Scientist: A tryptophan lies on a strand of our target, a DUF6265 domain-containing protein from Pseudomonadota, in a site it shares with lysines and arginines. The target sequence is: MALAWSVAAAIPAAAAGGAAIDQLAWMSGTWGAEKDGRWTEEHWTAPRGGLMLGVNRTGAGDAARGFEFLRIQAGSDGVLSYWAAPAGQAPVPFRLTASTADSVTFENPQHDFPTVITYRREGDRLQATIAGPGGAKAMSWTWQRR
The starting minibinder is: MSKKLLTVEEILEVVEEYAQFIRLEGAPNFVKVVEKVLKEAAGEITEDELYELADKLYEKVMKNPKLNDEKAMEKELKKLLKELKKKKEKQ

This is the structural model for those sequences.
């Protein structure tokens, strides 16, 4: 049927975890930004064994201000999820809802804030955006590849 | 050193840039307060002064989590802005 166009043209972002996660290899690497001694960086491993590990840290000069442990892997339903664990806290899952060749979106509508996390790559730049319902209170980070 | 006094639009751009360098529970409320208060100082502060005020508020909130409240942060930042202006008048 002609309606198979939209189904056949789209690669389901929710495909099996191992194959789907390989499509996120574009966000792997070391990413950073720095200005006047203030710094922020995020590191992601390449996909391996259905898993990507990430870490973020921020600081100024010789002092760290904060960090977060991150991972991406399939949850029990086979859909990729993004787990965020600020220092000393239990991981919070965000389920993959959209993906393109250079972007990915994870959502948890039951979380207070954020409810949406988006990563997008443009060349040697990686952008992360967090937001609440309807795009409320959006914050973004833009890093350069190191 | 930046000595240029910031317009309202430039203050918004600098606050957005500054926000990249913080990790704080409730960070959107922190950023909102900094924008709201410092917009009122358009034409009166430089980029370096904006960063200084934001850093001072950030450090106070980290030392006293009860300050992580929109109204409390607004009051505190207004005090910091007054102190900066008095310091500049002496120079």
């Amino acid at each position: 049927m002609a309606l198979a166009w939209s189904v056949a043209a789209a690669i389901p972002a929710a495909a099996a975890g191992g194959a789907a996660i390989d499509q996120l290899a574009w966000m792997s690497g070391t990413w950073g930004a720095e200005k006047d001694g203030r710094w922020t960086e995020e590191h992601w491993t390449a996909p391996r064994g259905g898993l990507m590990l990430g870490v973020n840290r921020t600081g100024a000069g010789d002092a760290a201000r904060g960090f977060e442990f991150l991972r991406i892997q399939a949850g029990s339903d086979g859909v990729l999820s993004y787990w965020a664990a600020p220092a000393g806290q239990a991981p919070v899952p965000f389920r993959l809802t959209a993906s393109t060749a250079d972007s990915v979106t994870f959502e948890n509508p039951q979380h207070d804030f954020p409810t949406v996390i988006t990563y997008r790559r443009e060349g040697d730049r990686l952008q992360a955006t967090i937001a609440g319902p309807g795009g409320a209170k959006a914050m973004s980070w833009t890093w350069q590849r190191r | 050193m930046s000595k240029k006094l910031l317009t309202v639009e430039e203050i918004l751009e600098v606050v957005e840039e500054y926000a990249q360098f913080i990790r704080l529970e409730g960070a959107p409320n922190f950023v909102k307060v900094v924008e709201k208060v410092l917009k009122e100082a358009a034409g009166e502060i430089t980029e370096d002064e904006l960063y200084e005020l934001a850093d001072k508020l950030y450090e106070k909130v980290m030392k006293n989590p009860k300050l992580n409240d929109e109204k409390a942060m607004e009051k505190e930042l207004k005090k910091l802005l007054k102190e900066l202006k008095k310091k500049k008048e002496k120079q």

Colleague: That is the target's Trp141. All the structures and binding outcomes here are computed predictions, with no measurement behind them. Each mutant of the binder is compared with the baseline, the best design so far.

Scientist: Take Q20T/F21T/R23N. The binder's Gln20 hydrogen-bonds to target Trp141 and Thr142, Phe21 rests against target Ala33 to Lys35 and Arg38 to Thr40, and Arg23 pairs with target Glu42 and Glu68. Does this mutant show enhanced predicted affinity?

Colleague: No, greatly diminished, so the baseline stays. The binder can no longer be placed reliably. Losing an aromatic ring along with polar contacts probably removes too much of the interface, though no single mutation can be blamed.

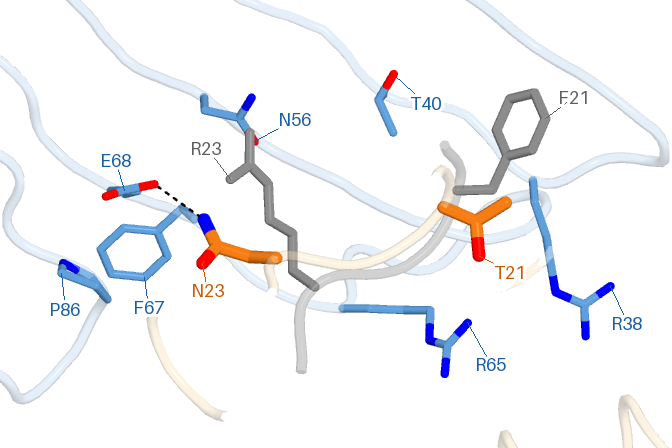
F21T and R23N near target Arg38, Thr40, Asn56 and Glu68, with old side chains gray, new ones orange and target residues blue. These views use one predicted model apiece and draw its polar contacts as dashes; the text follows the consensus of the predictions, so the two can differ.

Scientist: In E17R/E47R/D55L, the original Glu17 and Glu47 form salt bridges with target Lys35, and Asp55 with target Arg38 and Arg65. Is the change predicted to favour binding or disfavour it?

Colleague: It disfavours it heavily, and no dependable binding position emerges. The likely trouble is that positive charges now face a lysine, while leucine cannot pair with the arginines.

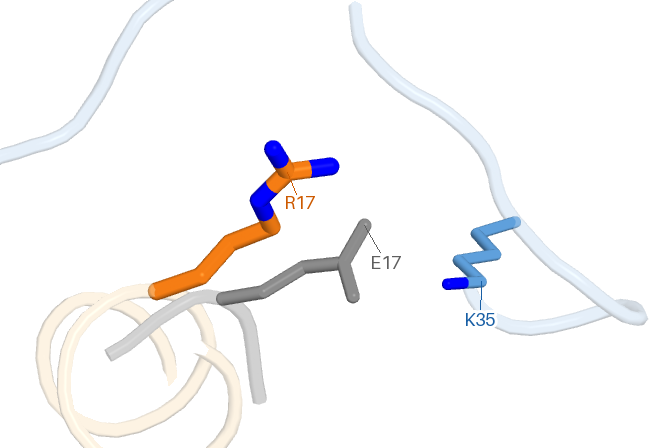
E17R beside target Lys35, with the mutant laid onto the earlier pose.

Scientist: Q20R/L38I/K79E replaces the glutamine lying against target Trp141, plus residues in helices 2 and 4 with no lasting target contact. Where does it stand in predicted binding?

Colleague: Far behind the baseline, with its placement uncertain. A long, positive arginine may fit poorly against that strand, but the other mutations could also disturb the binder's fold.

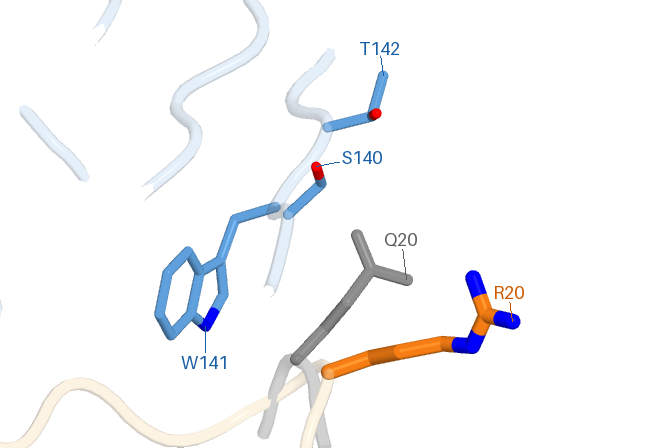
Q20R beside target Ser140, Trp141 and Thr142.

Scientist: K32E/K36E/D69T alters two lysines in helix 2 and a loop aspartate, none in regular contact with the target. Is modelled affinity enhanced?

Colleague: Yes, enhanced, and this becomes the baseline. Glu32 grazes target Lys137, and binder Asn29 gains a hydrogen bond to that lysine. Binder Phe21 adds a backbone hydrogen bond to target Arg65, and binder Arg23 meets target Gly66. A more negative helix plausibly suits this basic site, although the mutations are not tested apart.

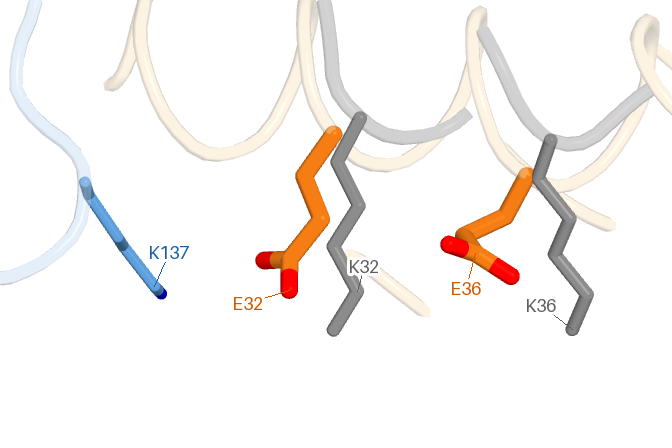
K32E and K36E with target Lys137.

Scientist: In I22V/L24A/N29D, the loop's Ile22 brushes target Thr58 and Arg65, Leu24 has no persistent target partner, and Asn29 has that bond to Lys137. Do the mutations favour predicted binding or disfavour it?

Colleague: They disfavour it and are dropped. Asp29 makes a salt bridge with target Lys137, but Val22 only skims target Trp141, and binder Phe21 loses its bond to Arg65. Smaller side chains may support the loop less well.

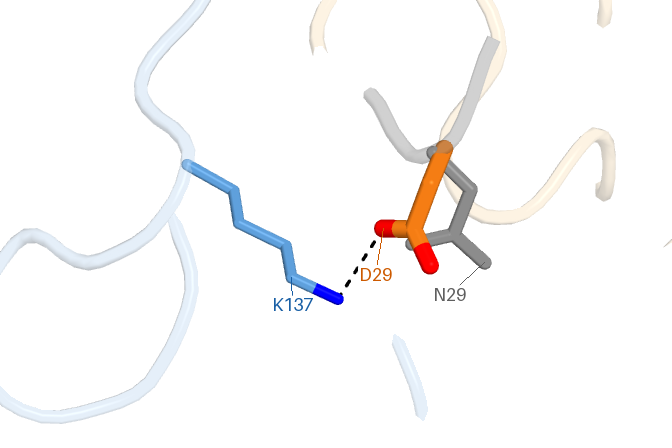
N29D beside target Lys137.

Scientist: A19S/N29D combines the same replacement of Asn29 with one at Ala19, which lightly touches target Met139 and Trp141. Where do the predictions place it?

Colleague: About level with the baseline, which stays. Ser19 keeps those light contacts and Asp29 pairs with target Lys137. The backbone bond to target Trp141 passes from binder Gln20 to Ile22, while binder Phe21 loses its bond to Arg65. Gains and losses may roughly cancel.

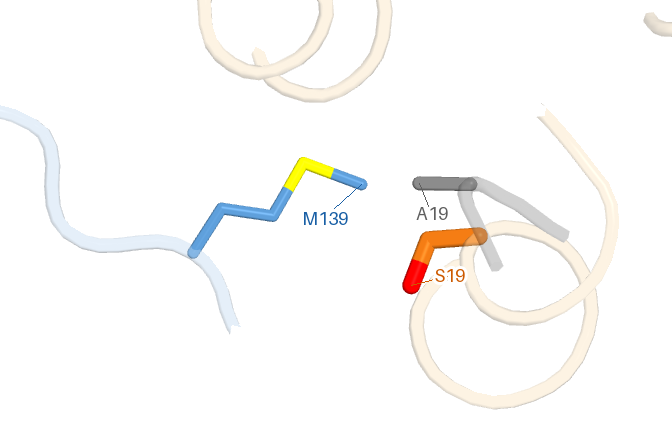
A19S beside target Met139.

Scientist: F21E/D55Y replaces the ring lying across the target's strands and the aspartate paired with target Arg38 and Arg65. Is expected affinity enhanced?

Colleague: No, sharply diminished, and the predicted complex is unreliable. Glutamate would presumably pay heavily to shed water where the ring sits, and tyrosine offers the arginines no negative charge. Either could be responsible.

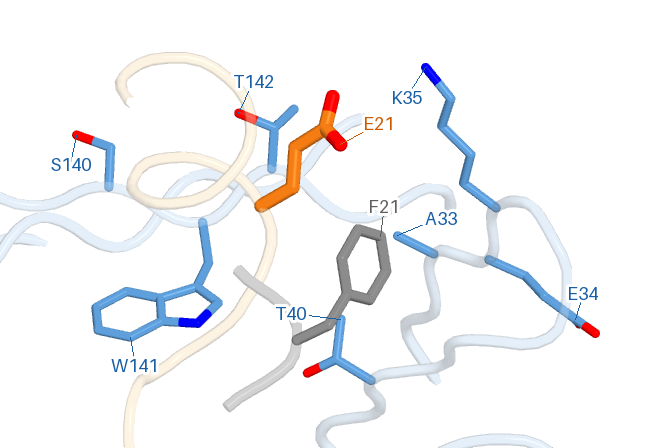
F21E laid onto the earlier pose, near target Ala33, Lys35, Thr40 and Trp141.

Scientist: A27G removes a methyl group in helix 2 that rests on target Met139. Does that favour modelled binding or disfavour it?

Colleague: It disfavours it, so alanine stays. The binder shifts, leaving Gly27 in faint contact with target His111 and Phe113, and binder Glu17 and Gln20 lose their packing against target Lys35 and Trp141. Alanine probably supplies both a small hydrophobic contact and a steadier helix.

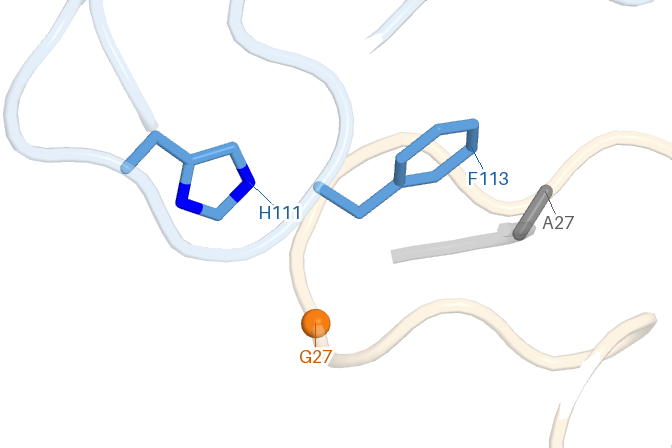
A27G near target His111 and Phe113, with the old binder laid onto the new pose.

Scientist: E17Q/N29W changes the glutamate paired with target Lys35 and the asparagine bonded to target Lys137. How does its predicted binding compare?

Colleague: It falls behind the baseline. Gln17 hardly reaches Lys35, while Trp29 lies against Lys137 without the hydrogen bond. Giving up polar interactions with these lysines may cost more than the new packing returns.

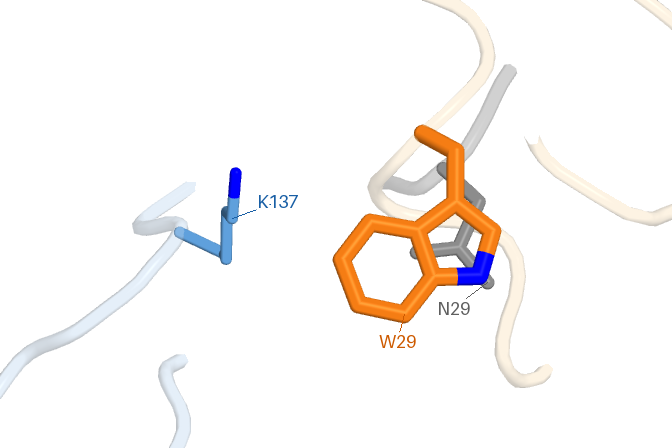
N29W beside target Lys137.

Scientist: R23A shortens the loop arginine that touches target Gly66 and forms a salt bridge with target Glu68. Does it enhance computed affinity?

Colleague: Yes, it does, and it joins the baseline. Ala23 sits against target Arg65. The salt bridge is evidently dispensable, perhaps because making it means holding a long, flexible, positive side chain near that target arginine.

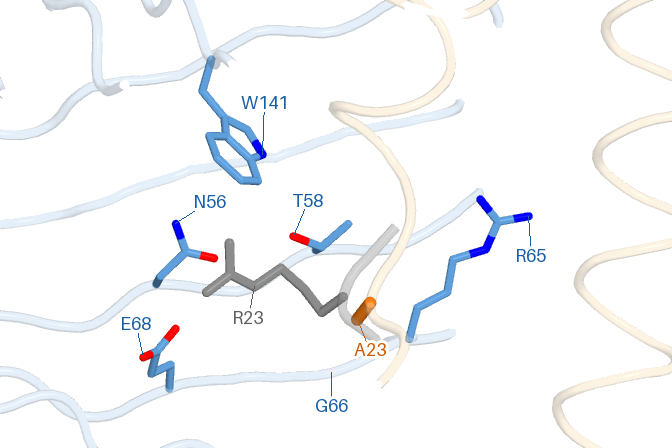
R23A among target Thr58, Arg65, Gly66 and Glu68.

Scientist: N68K changes a binder loop asparagine with no sustained target contact. Is binding predicted to be favoured or disfavoured?

Colleague: Disfavoured, so asparagine stays. Lys68 finds no regular partner on the target either, and the contacts do not explain the result.

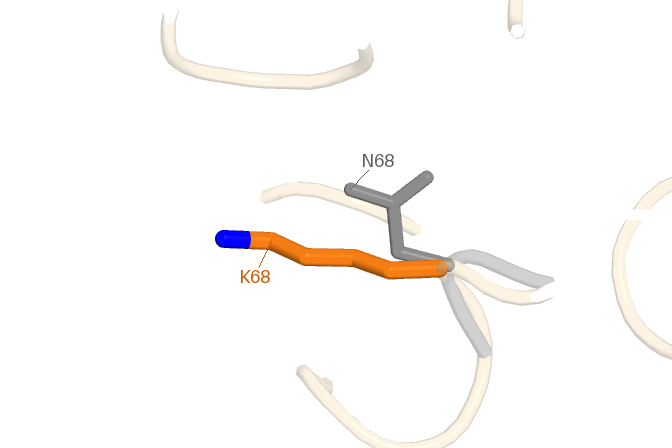
N68K in the binder, with no target residue close enough to draw.

Scientist: For E17H/E59H, the baseline's Glu17 now just grazes target Lys35, while Glu59 in helix 3 pairs with target Arg65. Where does this mutant stand?

Colleague: Far behind the baseline in predicted binding. The binder docks differently, with His17 against target Arg38, Trp39 and Thr58 and hydrogen-bonded to the backbone of target Gly59. His59 has no stable target contact. Histidine, being mostly neutral, is probably a poor substitute for acids facing basic residues.

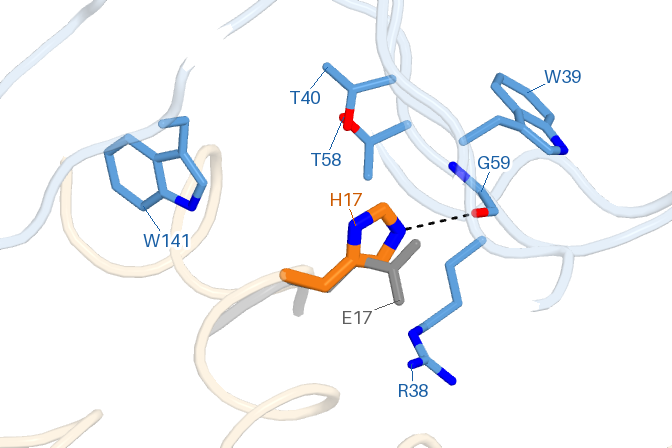
E17H near target Arg38, Trp39, Thr58 and Gly59, with the old binder laid onto the new pose.

Scientist: N29D/Y51F alters the asparagine bonded to target Lys137 and a helix 3 tyrosine lying on target Lys35 and Arg38. Is predicted affinity enhanced?

Colleague: Yes, enhanced, and both mutations enter the baseline. Asp29 forms a salt bridge with Lys137, and Phe51 keeps the tyrosine's packing, suggesting that the hydroxyl is unnecessary. Earlier mutants carrying N29D show no gain, so the salt bridge cannot simply take the credit, and Y51F is not tested alone.

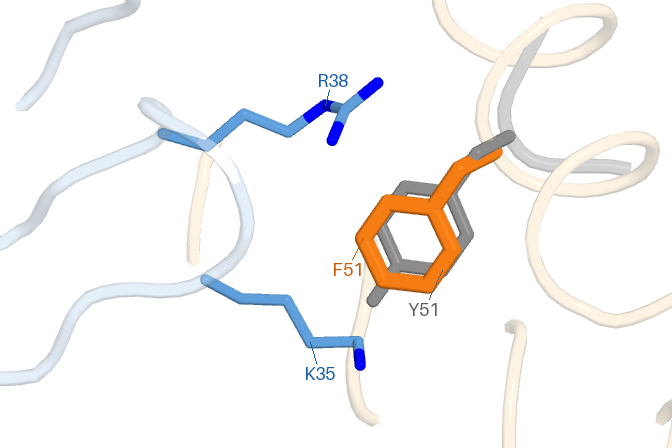
Y51F beside target Lys35 and Arg38.

Scientist: In A23R/F51Y/V61I, Ala23 starts against target Arg65, Phe51 against target Lys35 and Arg38, and Val61 without a consistent target contact. Does this favour computed binding or disfavour it?

Colleague: It strongly disfavours it. Arg23 pairs with target Glu42 and Glu68, but Tyr51 retains only Arg38. Binder Phe21 loses its bond to Arg65, and binder Glu47 approaches the like-charged target Asp36. Undoing earlier mutations probably contributes, though Ile61 may matter too.

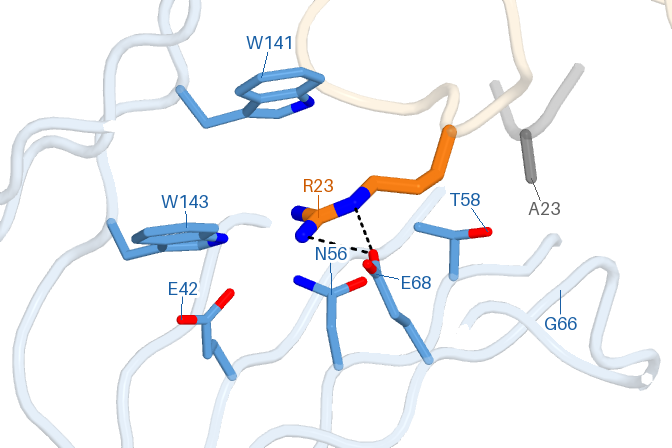
A23R among target Glu42, Asn56, Thr58 and Glu68.

Scientist: D55L/E59M replaces the helix 3 acids that pair with target Arg65 and, in Asp55's case, Arg38 too. Where does it stand in modelled binding?

Colleague: Far behind the baseline, with no trustworthy docking. Hydrophobic side chains cannot balance those arginines, which suggests that this face of the helix needs negative charge.

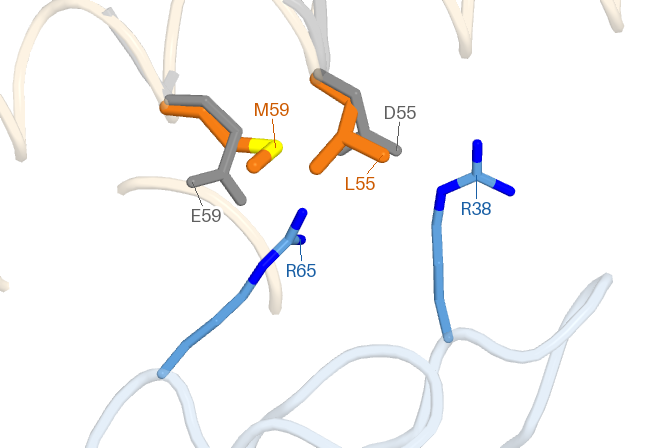
D55L and E59M near target Arg38 and Arg65, with the mutant laid onto the earlier pose.

Scientist: F21N changes only the residue nestled against target Glu34, Lys35, Arg38, Trp39 and Thr40, with its backbone bond to Arg65. Is predicted affinity enhanced?

Colleague: No, greatly diminished, and the binder has no convincing position. Here the loss traces to Phe21 alone. A small polar amide presumably cannot replace the ring's broad nonpolar surface.

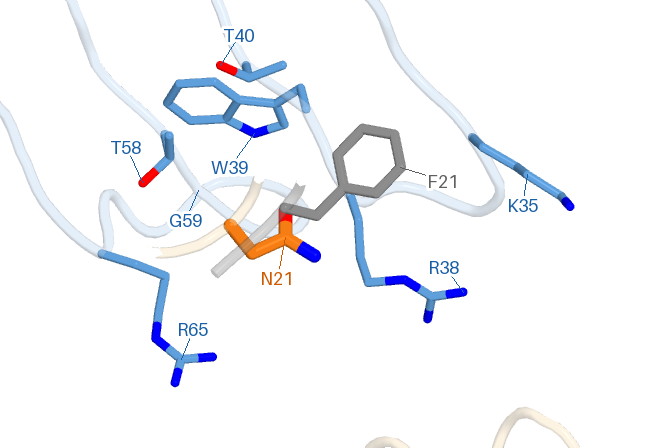
F21N among target Lys35, Arg38, Trp39 and Thr40.

Scientist: E17D/F21H/P28F changes that ring, the glutamate resting on target Lys35, and the proline set against target Phe113, Lys137 and Met139. Is expected binding favoured or disfavoured?

Colleague: Heavily disfavoured, with no reliable structure to inspect. Histidine's polarity could be enough, given the other replacements of Phe21, but aspartate's shorter reach and a bulky ring in place of proline may also hurt.

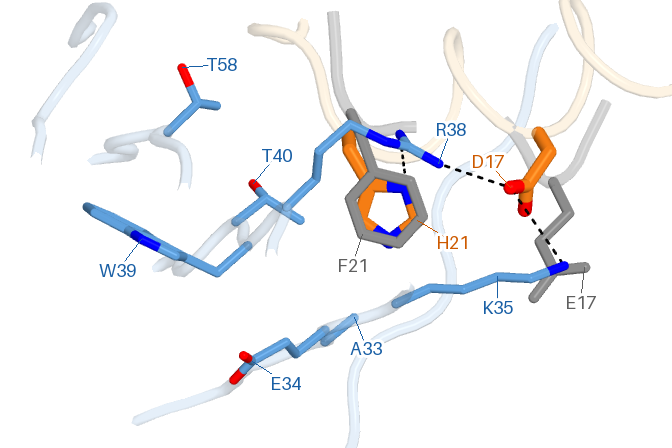
F21H and E17D near target Glu34, Lys35, Arg38 and Trp39.

Scientist: E17W replaces just the glutamate lying against target Lys35. Where do the predictions put it?

Colleague: Far behind the baseline. The binder adopts another pose, where Trp17 contacts target Arg38, Gly59 and Arg65 and hydrogen-bonds to the backbone of target Trp39. As with histidine here, the ring's new contacts may come at the expense of the overall fit.

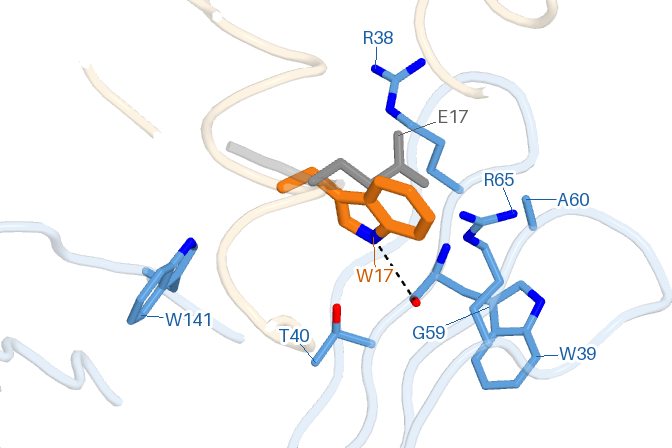
E17W near target Arg38, Trp39, Gly59 and Arg65, with the old binder laid onto the new pose.

Scientist: I22V/N68K trims the isoleucine brushing target Thr58 and Arg65 and changes the loop asparagine that lacks a target partner. Is modelled affinity enhanced?

Colleague: No, greatly diminished. Val22 skims Thr58 and Lys68 remains unengaged. Binder Ala23 gains contact with target Thr58, but binder Glu59 loses its salt bridge to target Arg65. N68K is unfavourable alone on an earlier baseline, and that lost pairing may add to the cost.

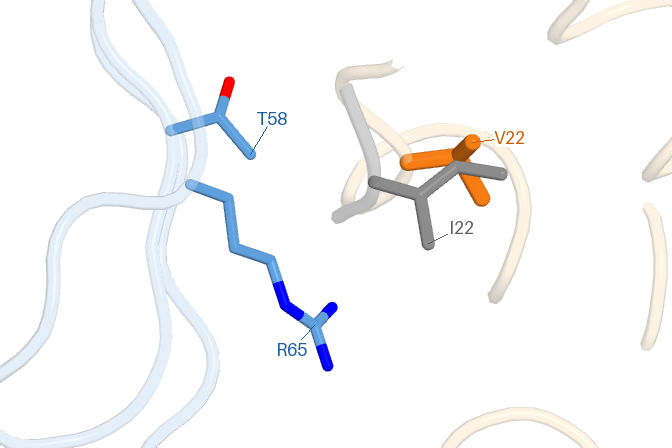
I22V beside target Thr58 and Arg65.

Scientist: Which design is best overall?

Colleague: The one carrying R23A/N29D/K32E/K36E/Y51F/D69T, which has a confidently modelled interface and is predicted to bind far better than the start. Its sequence is: MSKKLLTVEEILEVVEEYAQFIALEGAPDFVEVVEEVLKEAAGEITEDELFELADKLYEKVMKNPKLNTEKAMEKELKKLLKELKKKKEKQ

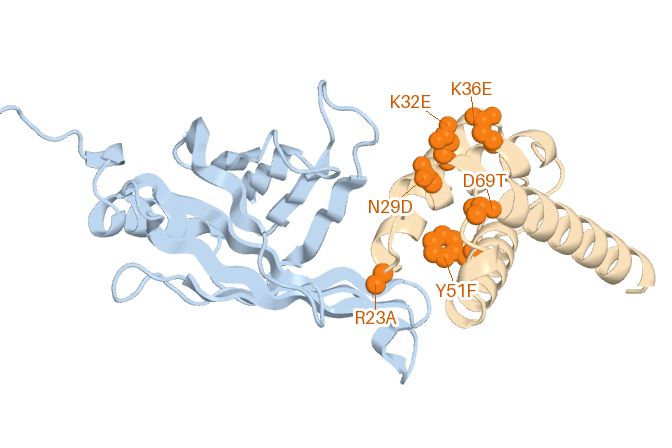
The whole final complex, with the target pale blue, the binder pale orange and side chains that differ from the start as orange spheres.

Scientist: What does this target want from a binder?

Colleague: The predictions favour Phe21 lying across the target's strands, with Gln20 beside it bonding to target Trp141 and Thr142. The binder's compact Ala27 and Pro28 cover the patch around target Met139. Single mutations support Phe21 and Ala27, whereas the case for Gln20 and Pro28 rests on contacts and combined mutations.

Around that centre, they favour acids facing the target's basic residues: Glu17 and Glu47 by target Lys35, Asp55 by target Arg38 and Arg65, Glu59 by Arg65, and Asp29 by target Lys137. A small alanine suits binder position 23 better than arginine. Phe51 and the more acidic helix 2 belong to favoured combinations, though their separate contributions are unknown.

The predictions argue against polar residues at binder position 21, glycine at 27, rings at 17, lysine at 68, and stripping the acids from helix 3. Trimming Ile22 is also suspect, although it never occurs alone. An added salt bridge or packing contact seems worth having only when the rest of the interface keeps its fit.